The target is an ATP-binding protein from Helcococcus.

Target sequence: MYKGGQMEYFFYKEFCGGIKNINKLVDKILKDVTPILNEDLLFDIRLILNELLINCHEHGNKYDEKKCIELEFMINDKTIYFSVRDEGKGITDRKTYENSECKCHGRGLILVESLVDDIKFEKNKVKCFIKL

Starting minibinder sequence: MSRELRREVTRALFRLAFEKKYERRQELAEEGDEEEAEEEEWELMRYYYRLVSERYDEFLREEAEYGEEEGDEGRVEQIIKRQLQRLKEEL

Co-folded model of the target and the binder:
């Protein structure tokens, strides 16, 4: 039986907490998708997930571990899709990023942009796509 | 410059940083400070991501000096090597 005819993976979770919960979530996702993706994609996905989720925690939620992060992650035949949402204001984070004093935080999204084919911002939600 | 090249540069920078992070994690484990190793690993990850972001930003700035009509691959390779060397020195 051919198992590779449709490469689908779906993961959704809304969670609170800090960096420890982010690390555990990323590790679980990478473990789940290791059998179906090549090493370059696994490397890229780990970087992207870490940066997106850390950005939610640091910039969106302002390090408030009581605030939640929503992650949606999907793989199908044509794309890898990432969506993260925090409880921040999103657009205000862009203005903060343009002030040079916060360059280090904004640089994480620049690195995500270098790895994905498309990135879109919708208020407090970030969507990323990798074309397969 | 293509997205594939930018992706390759980012991967090269991170692979170098991750190699150093792994070496540091091993040193801490050998000293028997497992609890400190976990917290230091997070601090190192944030620090190395900052360094990589700075090197990538410099790569983008230097690459932009040549524009699309200057697409000299030899010069782009020199910029990449310089940024990798600078990162190596900072790690």

Every structure and binding effect described here is a computed prediction, and nothing has been measured.

What's the call on R7I in the binder: keep, cut, or indifferent? Cut, as predicted binding worsens. Arg7, on the binder's first helix, forms a salt bridge with the target's Asp117 and lies against target Leu115, hydrogen bonding to its backbone. With isoleucine, the binder cannot be placed reliably on the target, probably because a short hydrocarbon can make neither polar link. The starting sequence remains the working design.

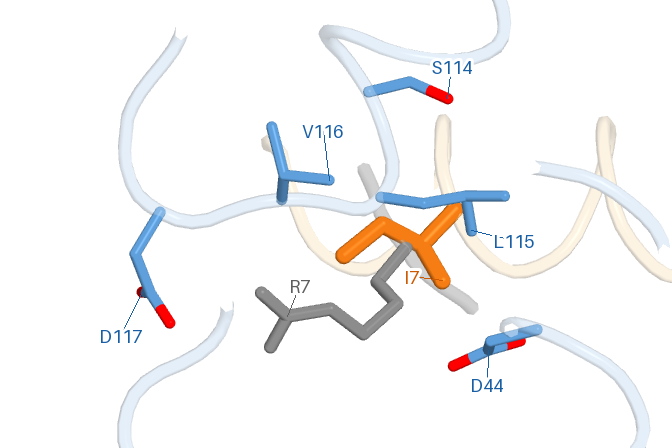
R7I, with the old side chain in gray, the new one in orange, and target residues including Leu115 and Asp117 in blue. These views use one predicted model apiece and draw its polar contacts as dashes; the discussion ignores those that don't recur across predictions.

Is W42Y a good idea or a bad one for binding? A good idea: predicted affinity rises. Trp42, on the binder's second helix, rests against the target's Ile19 and Ile54. Tyrosine keeps Ile19 and trades Ile54 for a hydrogen bond to target Glu58. A ring tipped with a hydroxyl seems to suit this meeting of greasy and charged surfaces. The mutant becomes the working design.

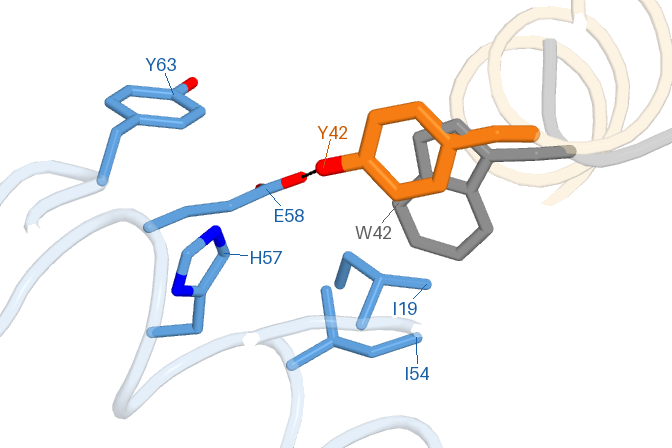
W42Y beside target Ile19, Ile54 and Glu58.

Before R3S/F14I/Y49F/S53F goes on the order sheet, does it hurt binding? Yes, predicted binding suffers badly. Ser3 loses arginine's hold on target Val116 and Asp117. Where Phe14 meets target Phe43, Leu47 and Leu111, Ile14 reaches only Leu47. Binder Arg11 also loses its salt bridge to target Asp40, and binder Phe18 leaves Leu47.

On the second helix, Phe49 keeps target Glu51 and adds Leu47, while Phe53 exchanges target Leu111 for Arg107 and Ile110. The first helix's losses probably outweigh these gains, but no single mutation can be blamed. All four are dropped.

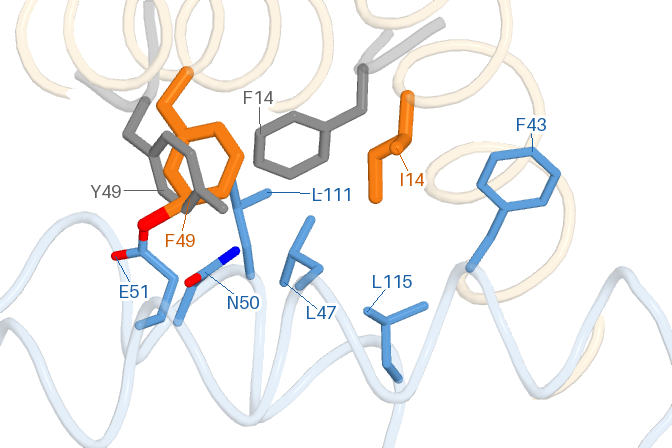
F14I and Y49F among target Phe43, Leu47, Glu51 and Leu111.

Does F14L/R15F/R46K/S53Y reduce affinity for the target? Yes, predicted affinity falls sharply. In the working design, Phe14 and Ser53 both touch target Leu111, while Arg15 and Arg46 form salt bridges with target Asp40 and Glu58, respectively. The mutant has no trustworthy bound arrangement to compare. Losing a ring at 14 and a charge at 15 could both matter, but their effects cannot be separated, and the set is discarded.

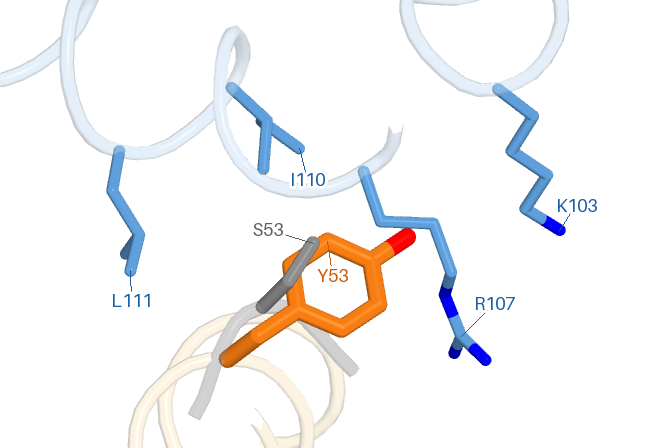
S53Y near target Arg107, Ile110 and Leu111.

Is Y42R predicted to strengthen or weaken binding? To weaken it greatly. Arginine loses tyrosine's hydrogen bond to target Glu58 and only grazes target Ile19. A positive charge near a glutamate might look attractive, yet no salt bridge appears. Both aromatic residues fare better here, suggesting that a ring against Ile19 matters. Tyr42 stays.

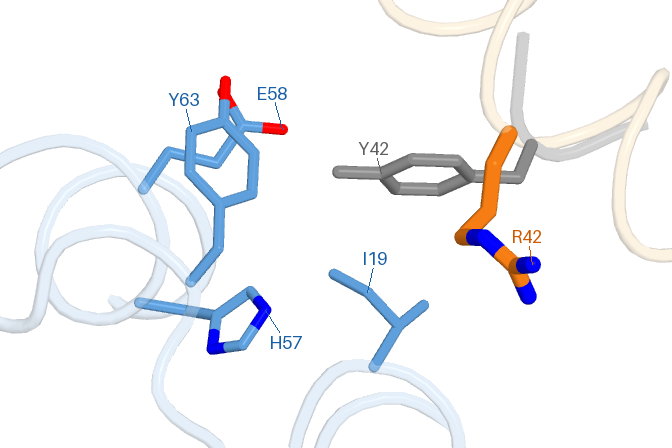
Y42R with target Ile19, His57, Glu58 and Tyr63.

Keep, cut, or indifferent on E54D? Indifferent, with computed binding about flat. This second-helix position makes no lasting contact with the target as either acid, so shortening it presumably changes little. The binder retains Glu54.

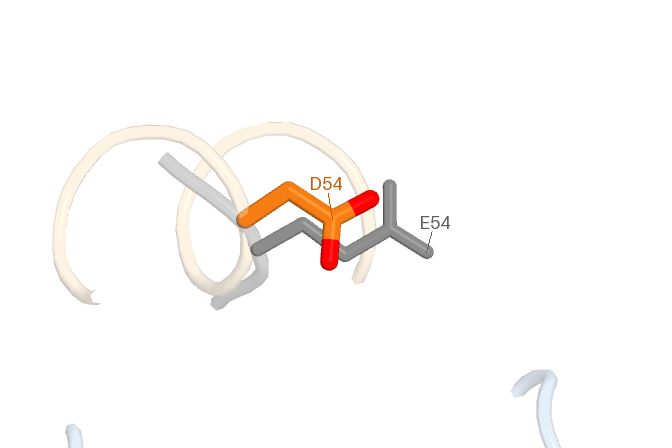
E54D, with no target residue close enough to draw.

How about Y49S, good idea or bad? Neither, really, as predicted binding holds steady. Tyr49, on the binder's second helix, leans on target Glu51, whereas serine hydrogen bonds to it. One interaction may compensate for the other. The working design keeps its tyrosine.

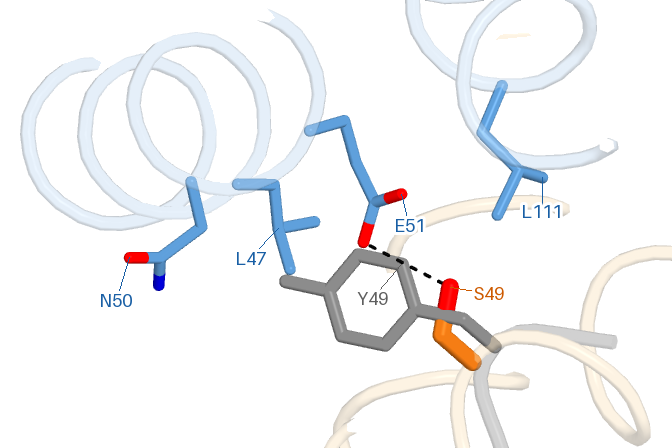
Y49S beside target Leu47, Asn50 and Glu51.

Would ordering R3K/R7E/F14Y/Y56I mean giving up binding strength? Yes, a great deal of it in the prediction, and no dependable complex emerges. The original residues engage a broad target surface: Arg3 and Arg7 at Leu115 through Asp117, Phe14 at the hydrophobic patch around Leu47, and Tyr56 at Ile110, Leu111 and Ser114. Glu7 could repel target Asp117, which would fit the R7I result, but this mutant does not isolate that effect. None of its mutations is kept.

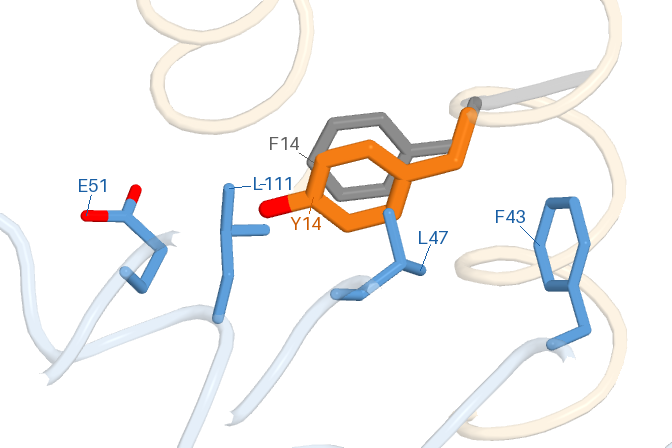
F14Y laid onto the earlier design's pose, with target Phe43, Leu47, Glu51 and Leu111.

Does D57L lower the binder's affinity? No, modelled affinity increases. Asp57, on the binder's second helix, only brushes target Ile110, while leucine settles against it. Giving that greasy side chain a nonpolar neighbor likely explains the gain, even though binder Arg3 loses its hydrogen bond to the backbone of target Val116. D57L joins the working design.

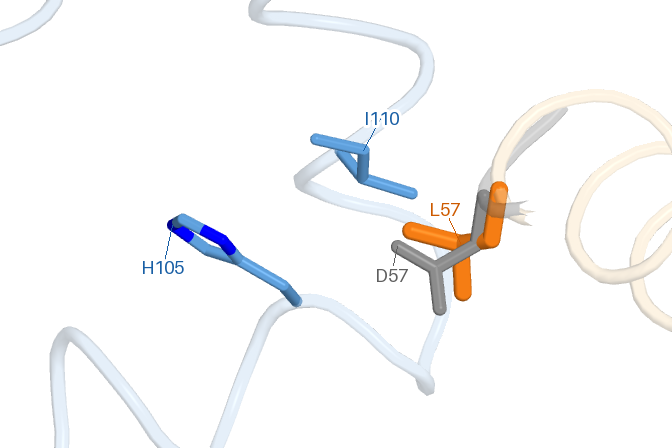
D57L next to target His105 and Ile110.

Should we expect R46K to strengthen or weaken binding? The prediction is weaker binding. In the current working design, Arg46 on the second helix bridges target Glu51 and Glu58 and touches target Ile54. Lysine holds only Glu58. Arginine's broad charged tip seems better able to span both acids. Elsewhere, binder Arg3 regains its bond to target Val116 and binder Ser53 meets target Arg107, apparently without making up the loss. Arg46 stays.

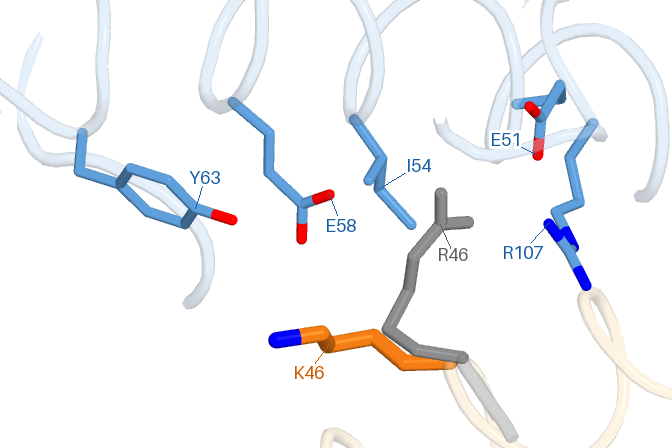
R46K among target Glu51, Ile54 and Glu58.

What's the verdict on S53A: keep, cut, or indifferent? Indifferent, since predicted binding hardly moves. Alanine preserves serine's contact with target Leu111 and adds Arg107, and binder Arg3 recovers its bond to target Val116. These extra contacts bring no clear benefit, and the working design keeps Ser53.

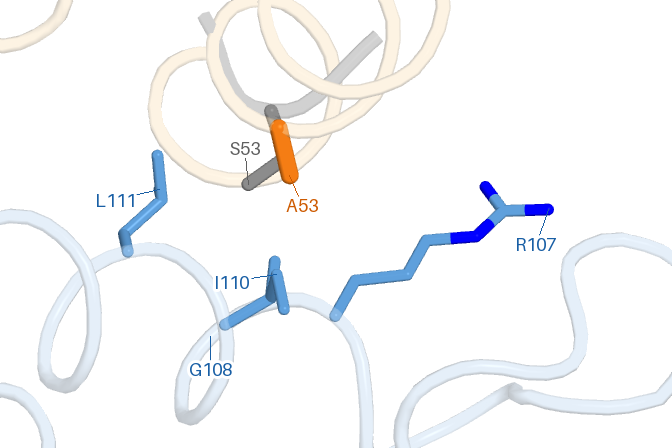
S53A near target Arg107, Gly108 and Leu111.

And R3K/R6Q/M45Y/R50G, good idea or bad? Good, with computed affinity going up. On the first helix, Arg3 and Arg6 only skim the target. Their replacements engage it: Lys3 hydrogen bonds to the backbone of target Glu113 and Val116, and Gln6 rests on target Ser114. On the second helix, Tyr45 keeps methionine's contact with target Ile54 and adds a hydrogen bond to target Glu51. Position 50 has no stable target contact before or after.

Binder Tyr49 also gains target Leu111, while binder Phe18 and Ser53 ease away from target Phe43 and Leu111, respectively. The new hydrogen bonds plausibly help, but the credit belongs to the set, and all four mutations carry forward.

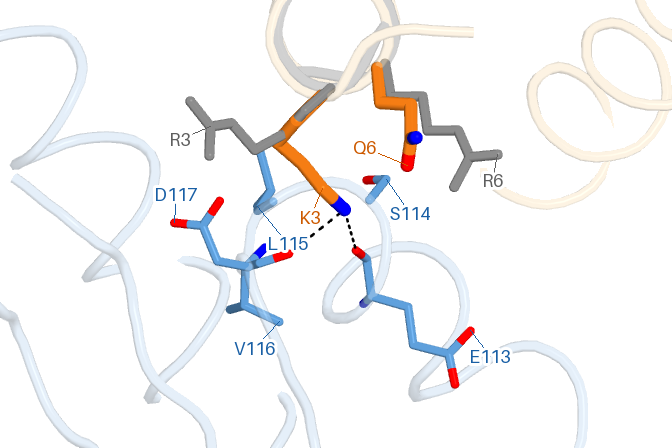
R3K and R6Q along the target stretch from Glu113 to Asp117.

Before we order S53I, does it harm binding? No, it is predicted to be essentially neutral. Binder Ser53 now makes only glancing contact with target Arg107, Ile110 and Leu111. Isoleucine sits more snugly against Arg107 and Leu111, and binder Leu57 reaches Arg107 too. As with alanine, more contact yields no evident advantage, so serine remains.

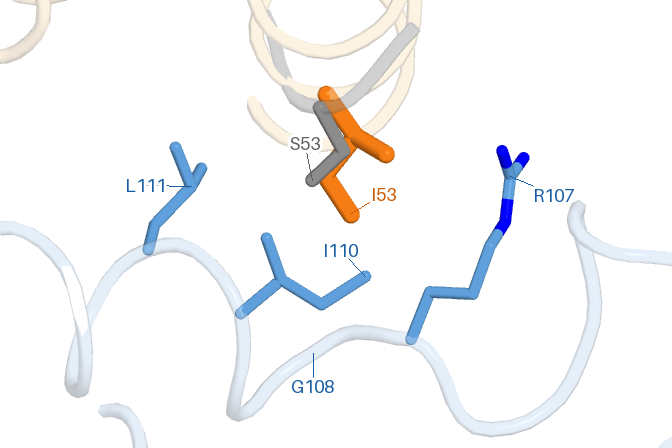
S53I with target Arg107, Ile110 and Leu111.

Does V52A cost the binder any affinity? No, predicted affinity seems steady. Val52 on the binder's second helix touches target Leu111, and the smaller alanine lets go, while binder Tyr45 picks up target Asn50. The valine contact may be dispensable, or the two changes may cancel. Val52 is retained.

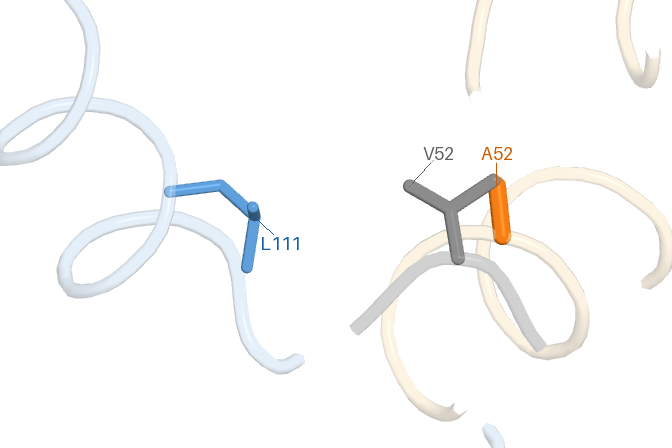
V52A beside target Leu111.

Is the F14W mutant predicted to bind more strongly or more weakly? More strongly. On the first helix, tryptophan keeps phenylalanine's contacts with target Phe43 and Leu47 but gives up Leu111, which binder Thr10 now meets. Binder Phe18 shifts from target Leu47 to Phe43, and binder Tyr45 gains Leu47. The larger ring may help by changing how its neighbors fit around this hydrophobic patch. F14W is kept.

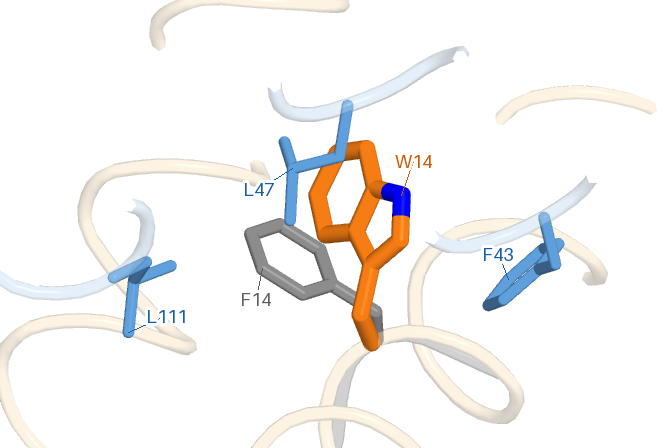
F14W against target Phe43, Leu47 and Leu111.

Your call on E31T: keep, cut, or indifferent? Indifferent, as expected binding is about level. Neither glutamate nor threonine at this first-helix position holds a contact with the target, which probably explains the lack of effect. The working design is unchanged.

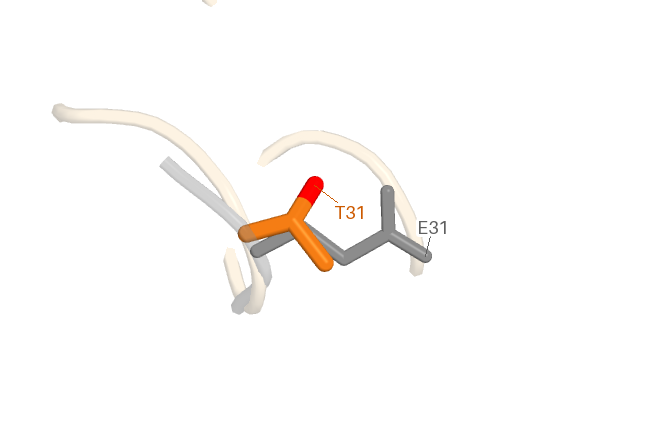
E31T, with no target residue near enough to be shown.

The best design overall combines R3K/R6Q/F14W/W42Y/M45Y/R50G/D57L. Its interface is modelled with confidence, and it is predicted to bind far better than the starting design.

Final sequence: MSKELQREVTRALWRLAFEKKYERRQELAEEGDEEEAEEEEYELYRYYYGLVSERYLEFLREEAEYGEEEGDEGRVEQIIKRQLQRLKEEL

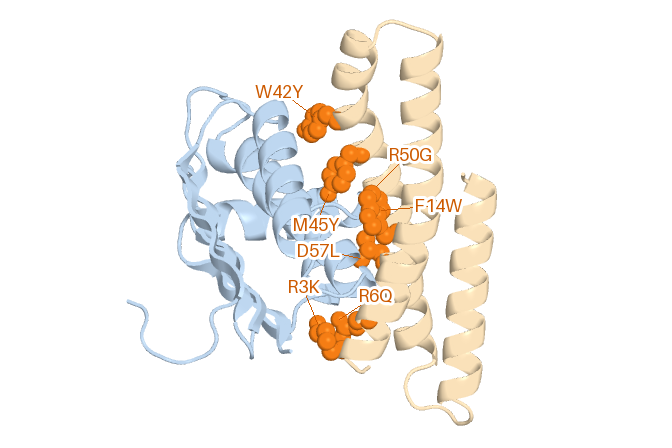
The final complex, with the target in pale blue, the binder in pale orange, and side chains that differ from the start as orange spheres.

So what does this target want from a binder? The predictions favor an aromatic center flanked by polar anchors. At the center, binder Trp14, Phe18, Tyr45 and Tyr49 cover the target's Phe43, Leu47 and Leu111, and binder Thr10 and Tyr56 extend that coverage to target Ser114. Tryptophan is preferred to phenylalanine at 14. Leucine is preferred to aspartate at 57, although its contact with target Ile110 is not a steady feature of the final model.

On the first helix, the favored design presents positive side chains: Arg7 for target Asp117 and the Leu115 backbone, Lys3 for the neighboring backbone, and Arg11 and Arg15 for the target's Asp40 and Asp44 patch. Of these, only Arg7 is tested alone. On the second helix, the target's Glu51 and Glu58 are best served by arginine at 46 and hydrogen-bonding tyrosines at 42 and 45, with the evidence for Tyr45 coming from a combined mutant.

The predictions argue against isoleucine at 7, arginine at 42 and even the conservative lysine at 46. Aliphatic residues or tyrosine at 14, glutamate at 7 and aromatics at 53 deserve caution, though they appear only in combinations. The single mutations at binder positions 31, 49, 52, 53 and 54 change little, so an added contact is not by itself a reason to expect tighter binding.